User: My target is a bacterial spermidine N(1)-acetyltransferase, with this sequence: MAYGWEGSKTRLVPLDKERHLDNALVWLNDPEVTEWVLIGDFPLTRLAEEKFFDRVMGGDEREVAFAIESLEGEHIGFSGIHRIDFRHGTAMTGTIIGSKDHWGKGLGTDAARTRAQYAFDVLGLRLLMSSVLDGNERSLRMQLAVGYVEIGRIPQRFWKRGAYRDEILTCLTREAFLRES

The starting design is a 75-residue minibinder: MESFEEFEKEAKKYLEEHGAEYSSWKVAMMLNKFLYKEQAEVRDDREKMREVIEQYKELRERIREIAEELLEKES

Modelled complex:
């Protein structure tokens, strides 16, 4: 029973500044939330985030950004499909659960699976790509649970948490997703 | 663009004017932007949201068929 595209525990909805912007500012400036992602290395201003919201809320040719809400309607995170390439049927993907009270409950996995279903079924894409910093065990487990597979590592690509960290590259094909779903 | 029917008419015109081979993925990009806006208009109405997504999927199929027909004529 989908609208905005629903999973078993979450729903993906278009961004709405009134509903979702304040949490974005809180979460993306919280070092615990951004511990293993490159977002949050620099303070995120309200003006910068408003510009992002304004751009995607009017629709974008190469990006889809969703808010993640619980089935009860609570805003808990964001999930997106970006750098969409319709010629090749590919995109980059990412998911953040910003609400710490909702960590460890499978909500990120449910949202990422729901987004993959949207990308493959609604948008007609064939290959999703993502990455995680080495050390981000929660995100890697989430991606593997959805069906992403590790395809390689770029050694010491990014500075984070006092060291240069590998970037773990992952992908998910439409065929693999349909077998696991 | 005011509706999926209007979008389809404009998409067909665009494909005819710019060549289906090169413009098909641009039409897909335009359609992605259109879909998001349509979903935002009905974000709080689960039945209308389902209808929007189904209309989009049907339109994507029709546009693909239009593009294939045009490519056969252009070859």
């Amino acid at each position: 029973m989908a609208y905005g595209w629903e999973g078993s525990k979450t729903r993906l909805v278009p961004l709405d500044k009134e509903r979702h912007l304040d949490n974005a500012l809180v979460w993306l400036n919280d070092p615990e939330v951004t511990e293993w992602v490159l977002i949050g290395d620099f303070p995120l201003t309200r003006l910068a985030e408003e510009k992002f919201f304004d751009r995607v809320m009017g629709g974008d040719e190469r990006e889809v950004a969703f808010a993640i809400e619980s089935l009860e309607g609570e805003h808990i995170g964001f999930s997106g499909i970006h750098r969409i390439d319709f010629r090749h049927g590919t995109a980059m993907t990412g998911t953040i659960i910003g609400s710490k009270d909702h960590w460890g409950k499978g909500l990120g996995t449910d949202a990422a699976r729901t987004r993959a279903q949207y990308a493959f079924d609604v948008l007609g894409l064939r290959l999703l790509m993502s990455s995680v910093l080495d050390g981000n065990e929660r995100s890697l487990r989430m991606q593997l649970a959805v069906g992403y597979v590790e395809i390689g590592r770029i050694p010491q690509r990014f500075w984070k948490r006092g060291a240069y960290r590998d970037e773990i590259l992952t992908c998910l094909t439409r065929e693999a997703f349909l077998r696991e779903s | 663009m005011e509706s999926f029917e209007e979008f389809e008419k404009e998409a067909k015109k665009y494909l005819e004017e710019h060549g289906a081979e090169y413009s098909s993925w641009k039409v897909a990009m335009m359609l992605n932007k259109f879909l998001y806006k349509e979903q935002a208009e009905v974000r709080d109405d689960r039945e209308k949201m389902r209808e929007v997504i189904e209309q989009y999927k049907e339109l994507r199929e029709r546009i693909r068929e239009i593009a294939e027909e045009l490519l056969e004529k252009e070859s």

Where does it sit?

Expert: The target's site combines nonpolar and aromatic side chains, including P14, F66, F86, Y118 and V122, with acidic ones such as D16, E61 and D121. The binder meets them with its second and third helices and the loop between. All the structures here are modelled, and every effect on binding is an estimate that no experiment has tested.

User: For the first round, Q39M: good idea or bad idea for binding?

Expert: Good idea: predicted affinity rises, and this becomes the running best. On the binder's second helix, Q39 hydrogen-bonds to target Y118 and rests against it. Methionine gives up that bond but reaches target P14 and F66 as well, suggesting that this patch prefers a flexible, nonpolar side chain.

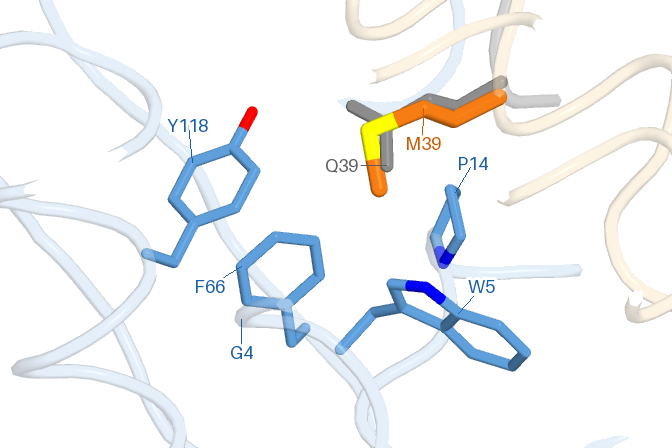
Q39M near target P14, F66 and Y118, with the old side chain gray, the new one orange and target residues blue. These views use one predicted model apiece and draw its polar contacts as dashes; some don't hold up in repeat predictions, and the text doesn't count them.

User: Will the target be bound less tightly after Q55N and K73L?

Expert: No, about equally tightly in the prediction, so the running best stays. Both positions are on the third helix, and neither makes a lasting contact with the target before or after.

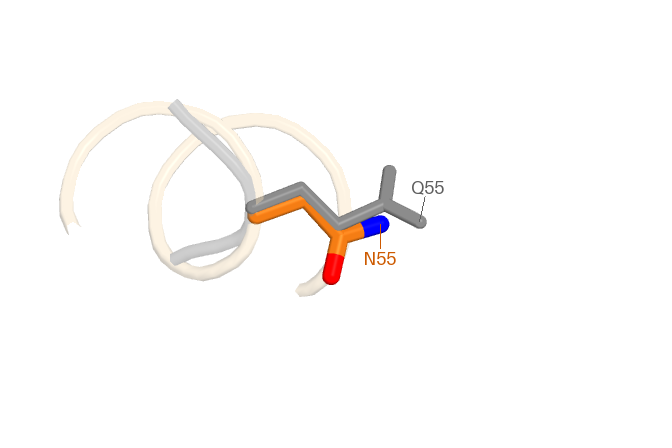
Q55N, with no target residue near enough to draw.

User: Could you estimate whether K37R, R43F and R60E together strengthen, weaken or preserve binding?

Expert: They weaken it greatly, by this estimate. The binder's loop residue R43 forms a salt bridge with target D16 and hydrogen-bonds to the backbone of target P14 and L15. Phenylalanine lies against that stretch but can make neither interaction. R60E loses the bonds to the backbone of target D121 and V122, while K37R keeps touching target G58. The lost polar contacts are a likely cause, though no mutation is isolated.

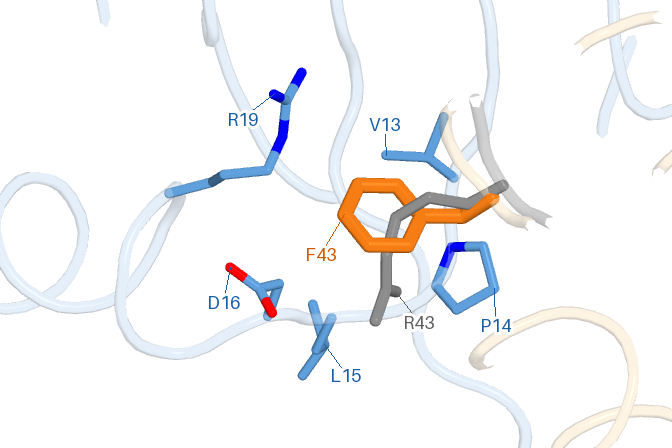
R43F beside target P14, L15, D16 and R19.

User: Characterise the effect of L35I on binding.

Expert: Neutral: modelled binding is essentially unaltered, and the mutation is not kept. Leucine on the second helix leans on target Y118, whereas isoleucine only grazes it, so that contact seems to matter little.

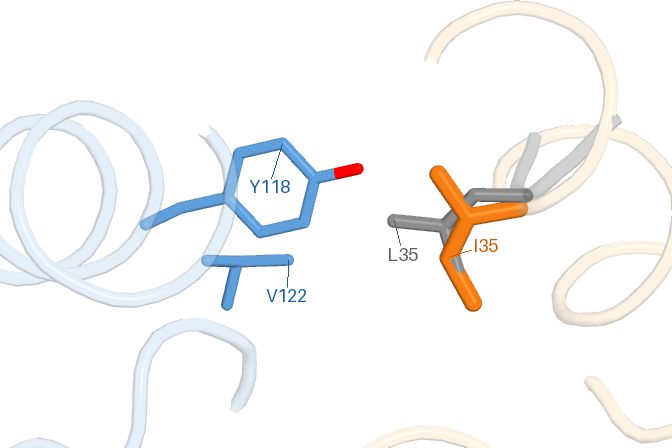
L35I near target Y118 and V122.

User: Does the variant with M29Q and Y56F still hold onto the target as well as before?

Expert: Yes, and it is predicted to hold better, making it the running best. Glutamine on the second helix retains methionine's contacts with target E61, R62 and F86, and its amide adds a hydrogen bond to E61. On the third helix, Y56F sheds a hydroxyl while staying against the target's nonpolar V122. Either mutation could be responsible.

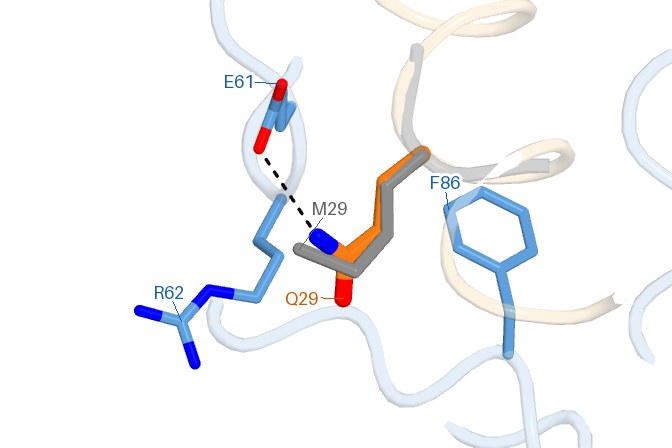
M29Q among target E61, R62 and F86.

User: Do A28L and R43A make this binder stickier?

Expert: No, less sticky in the model. Binder position 28 touches target F86 as either alanine or leucine. R43A removes the salt bridge to target D16 and the backbone hydrogen bonds, leaving just a brush with target P14. That looks costly, but the leucine may also contribute.

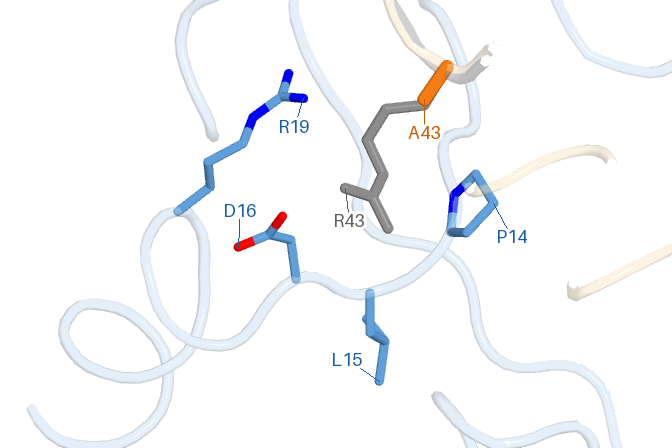
R43A near target P14, L15, D16 and R19.

User: K33L, Y36L and R60F: good idea or bad idea?

Expert: Bad idea; predicted binding drops steeply. Binder K33 normally lies along target G59 to E61. Binder Y36 nestles among target P14, M57, V64 and their neighbours, bonding to the backbone of L15 and A65, and binder R60 also bonds to target backbone. The variant cannot be placed reliably, so its contacts are unknown, but none of the new side chains can form those hydrogen bonds.

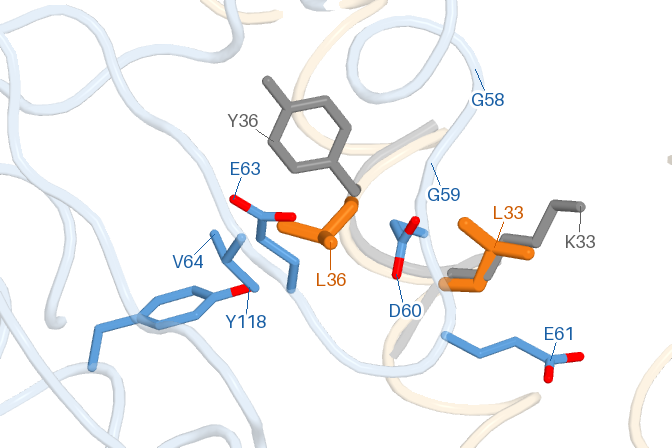
Y36L and K33L laid onto the earlier design's pose, near target G59, D60, E61 and V64.

User: Will the target be bound less tightly after M39K?

Expert: Yes, far less tightly, the prediction says. Methionine sits against target P14, F66 and Y118, and with lysine no dependable binding arrangement emerges. Both side chains are long and flexible, so the probable problem is burying a charge in a largely nonpolar patch.

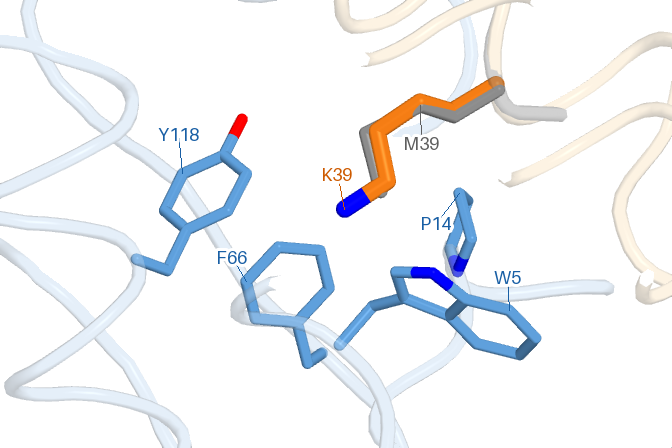
M39K overlaid on the earlier design's pose, with target W5, P14, F66 and Y118.

User: What is your best estimate for A40S, R43L and K57E: is binding strengthened, weakened or preserved?

Expert: Greatly weakened, by this estimate. A40S loosens the contact with target P14. R43L still covers target D16 but loses the salt bridge and backbone bonds. K57E, on the third helix, gives up the salt bridge to target D121. Removing two positive partners from an acidic surface plausibly explains much of the loss.

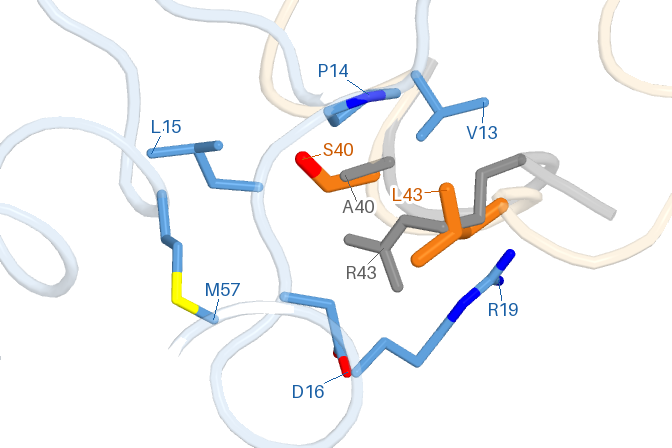
R43L and A40S near target P14, D16, R19 and M57.

User: Characterise the effect of A28L alone.

Expert: Unfavourable: computed binding suffers. Alanine and leucine both touch target F86, so the contacts do not explain it, though room beside the ring may be limited. It also means that the earlier loss with A28L and R43A cannot simply be blamed on removing arginine.

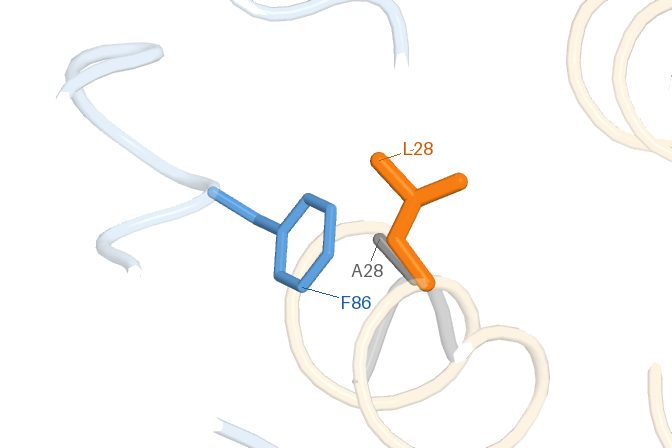
A28L beside target F86.

User: Does the K37N variant hold on as well as before?

Expert: Yes, about as well in the model, and the running best keeps its lysine. Asparagine replaces a packing contact on target G58 with a hydrogen bond to its backbone. A new bond need not be a net gain, perhaps because both partners must give up water to form it.

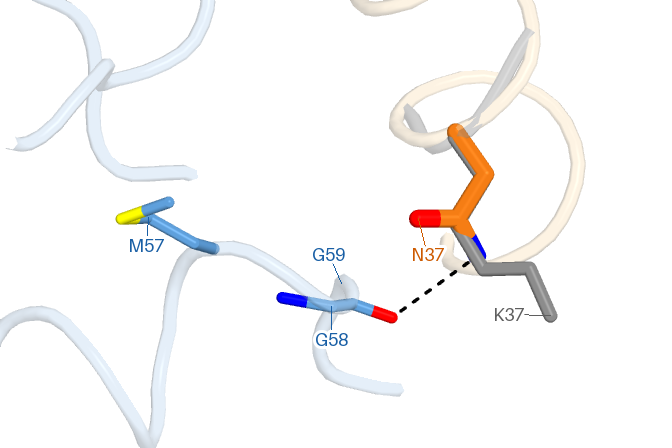
K37N alongside target M57, G58 and G59.

User: Do Q29L and A40V make the binder stickier?

Expert: No, it is expected to be less sticky. Leucine keeps glutamine's neighbours but loses the hydrogen bond to target E61. Valine touches target P14 as alanine does, but binder M39 loses its contact with that proline and binder R43 its backbone bond to it. Either the lost polarity or this rearrangement could be the cost.

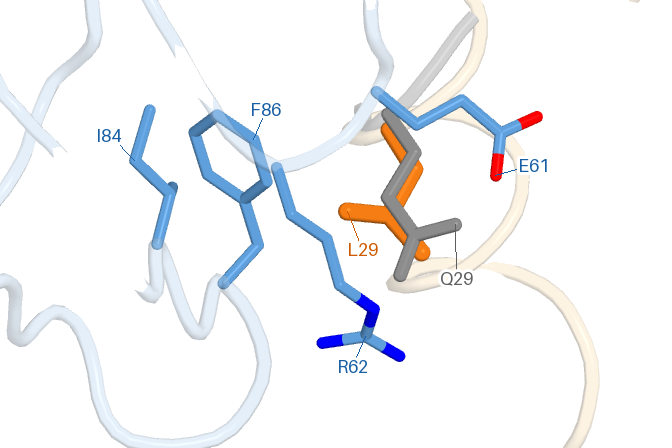
Q29L near target E61, R62, I84 and F86.

User: D44S, E54V and F56D: good or bad for binding?

Expert: Bad; predicted binding falls sharply, and the variant has no trustworthy placement. D44S removes the loop's acidic partner for target R19, and F56D puts a charge where a ring meets target V122. Both are plausible costs, whereas binder E54 has no stable contact to lose.

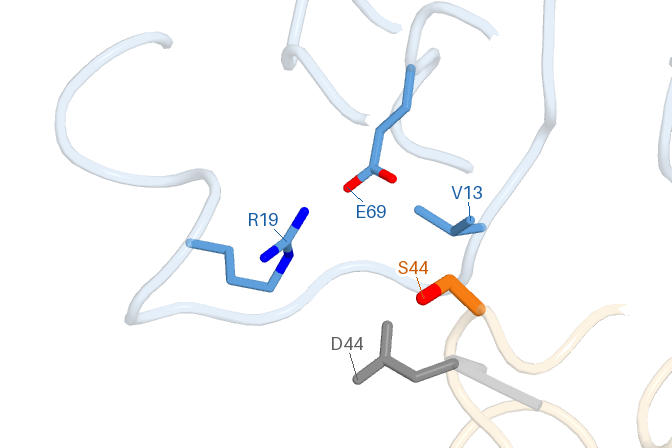
D44S near target V13, R19 and E69.

User: Will the target be held less tightly after E54L?

Expert: No, about equally tightly as computed, so it is not carried forward. Neither glutamate nor leucine at this third-helix position consistently engages the target.

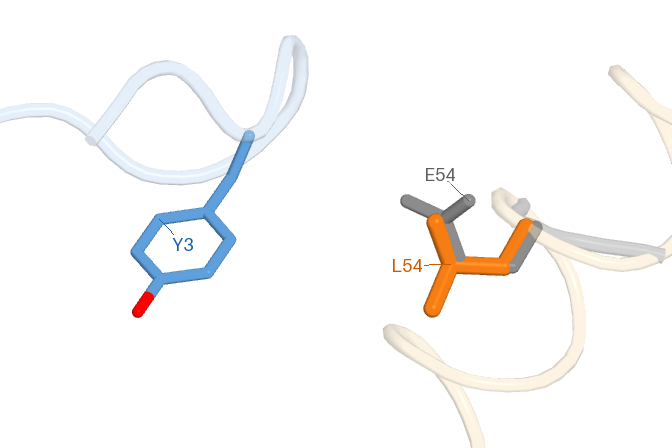
E54L with target Y3.

User: Would you estimate that N32Y, K33R and D44E strengthen, weaken or preserve binding?

Expert: They weaken it severely, by this estimate. Binder N32 bonds to the backbone of target D60 and E61, binder K33 lies along the same loop, and binder D44 pairs with target R19. The variant's position is too uncertain to read new contacts. Two mutations conserve charge, so the bulky tyrosine is a natural suspect, but all three add size.

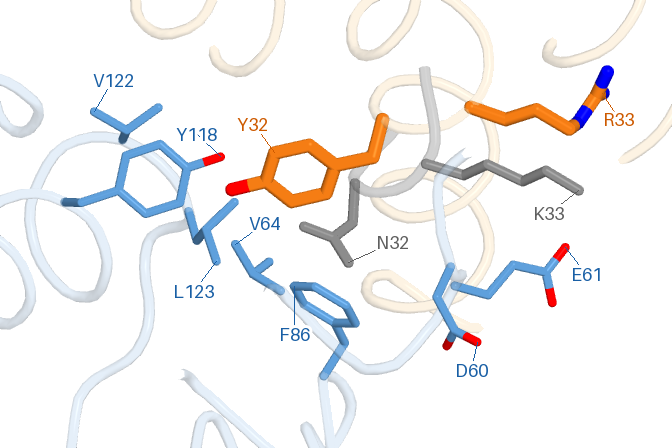
N32Y and K33R laid onto the earlier design's pose, near target D60, E61 and F86.

User: Characterise the effect of W25E, L35A and A40V.

Expert: Favourable: predicted binding improves, and all three enter the running best. W25E gives up target F86 but still touches target R87, whose charge may suit glutamate despite the target's nearby D85. L35A lets go of target Y118, and A40V switches its contact from target P14 to M57. Binder R43, R46 and M49 meanwhile gain contacts with target Y3, which may offset these losses. Since A40V also appears in a losing pair, no single mutation earns the credit.

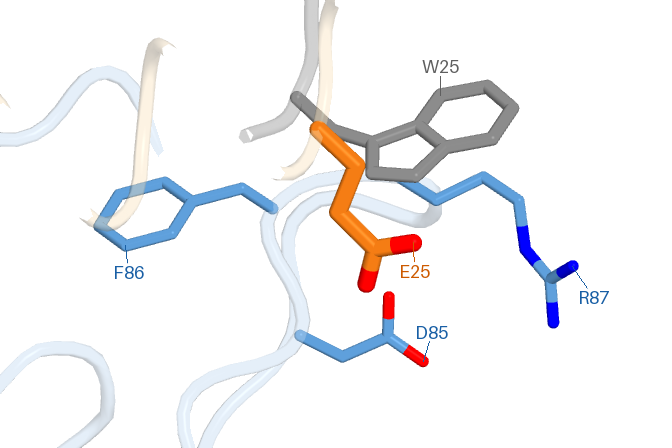
W25E beside target D85, F86 and R87.

User: Does the variant with A28G, Y36H and R60Q hold on as well as before?

Expert: No, it is modelled to hold on far less well, and the binder shifts. Histidine bonds to the backbone of target M57 but loses tyrosine's bonds to target L15 and A65 and much of its packing. Glutamine bonds to the backbone of target V122 and L123 instead of D121 and V122. Glycine scarcely reaches target F86 and may also loosen the helix.

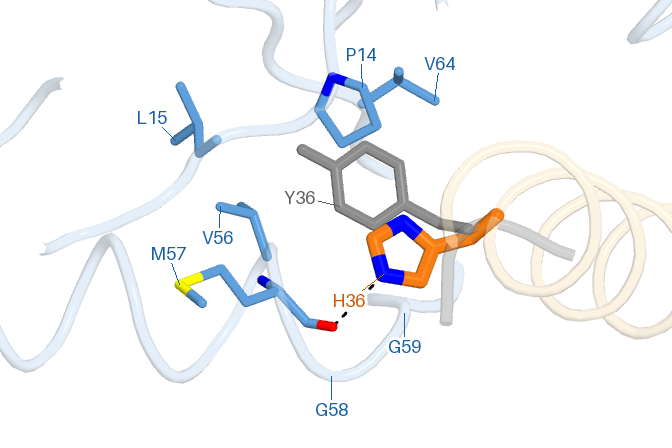
Y36H among target P14, L15, M57, G59 and V64.

User: Do E25R and M30H make this binder stickier?

Expert: No, less sticky by prediction. Arginine only skims target F86 and R87, and may be repelled by the latter, which glutamate rests against. M30H turns a glancing contact with target E61 into a hydrogen bond, yet the pair loses overall, and their separate effects are unknown.

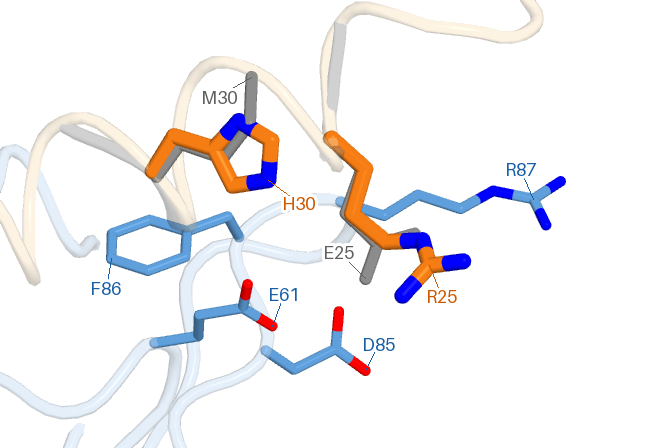
E25R and M30H near target E61, D85, F86 and R87.

User: Which design comes out best overall?

Expert: The one carrying W25E, M29Q, L35A, Q39M, A40V and Y56F, which is predicted to bind far better than the start.

Its sequence is: MESFEEFEKEAKKYLEEHGAEYSSEKVAQMLNKFAYKEMVEVRDDREKMREVIEQFKELRERIREIAEELLEKES

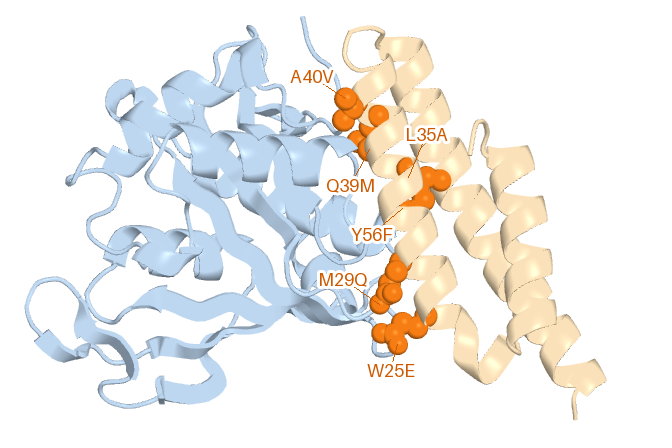
The final complex, with the target pale blue, the binder pale orange and side chains that differ from the start as orange spheres.

User: So what does this target want from a binder?

Expert: The predictions favor a nonpolar centre supported by hydrogen bonds to the target's backbone. Single mutations give the clearest lessons: binder position 39 prefers methionine to glutamine or lysine near target F66, and position 28 prefers alanine to leucine against target F86.

Combined mutations suggest keeping binder Y36 for its packing and backbone bonds, N32 and K33 along the target's acidic loop, and F56 against target V122. They also support positive side chains at binder 43, 57 and 60, facing target D16 and the region around D121. Binder E25 and Q29 belong to improved designs without being isolated, while positions 35, 37, 54, 55 and 73 tolerate some change.

The predictions argue against putting charge at binder 39 or 56, adding bulk at 28 or possibly 32, and trading salt bridges or backbone bonds for nonpolar contact alone.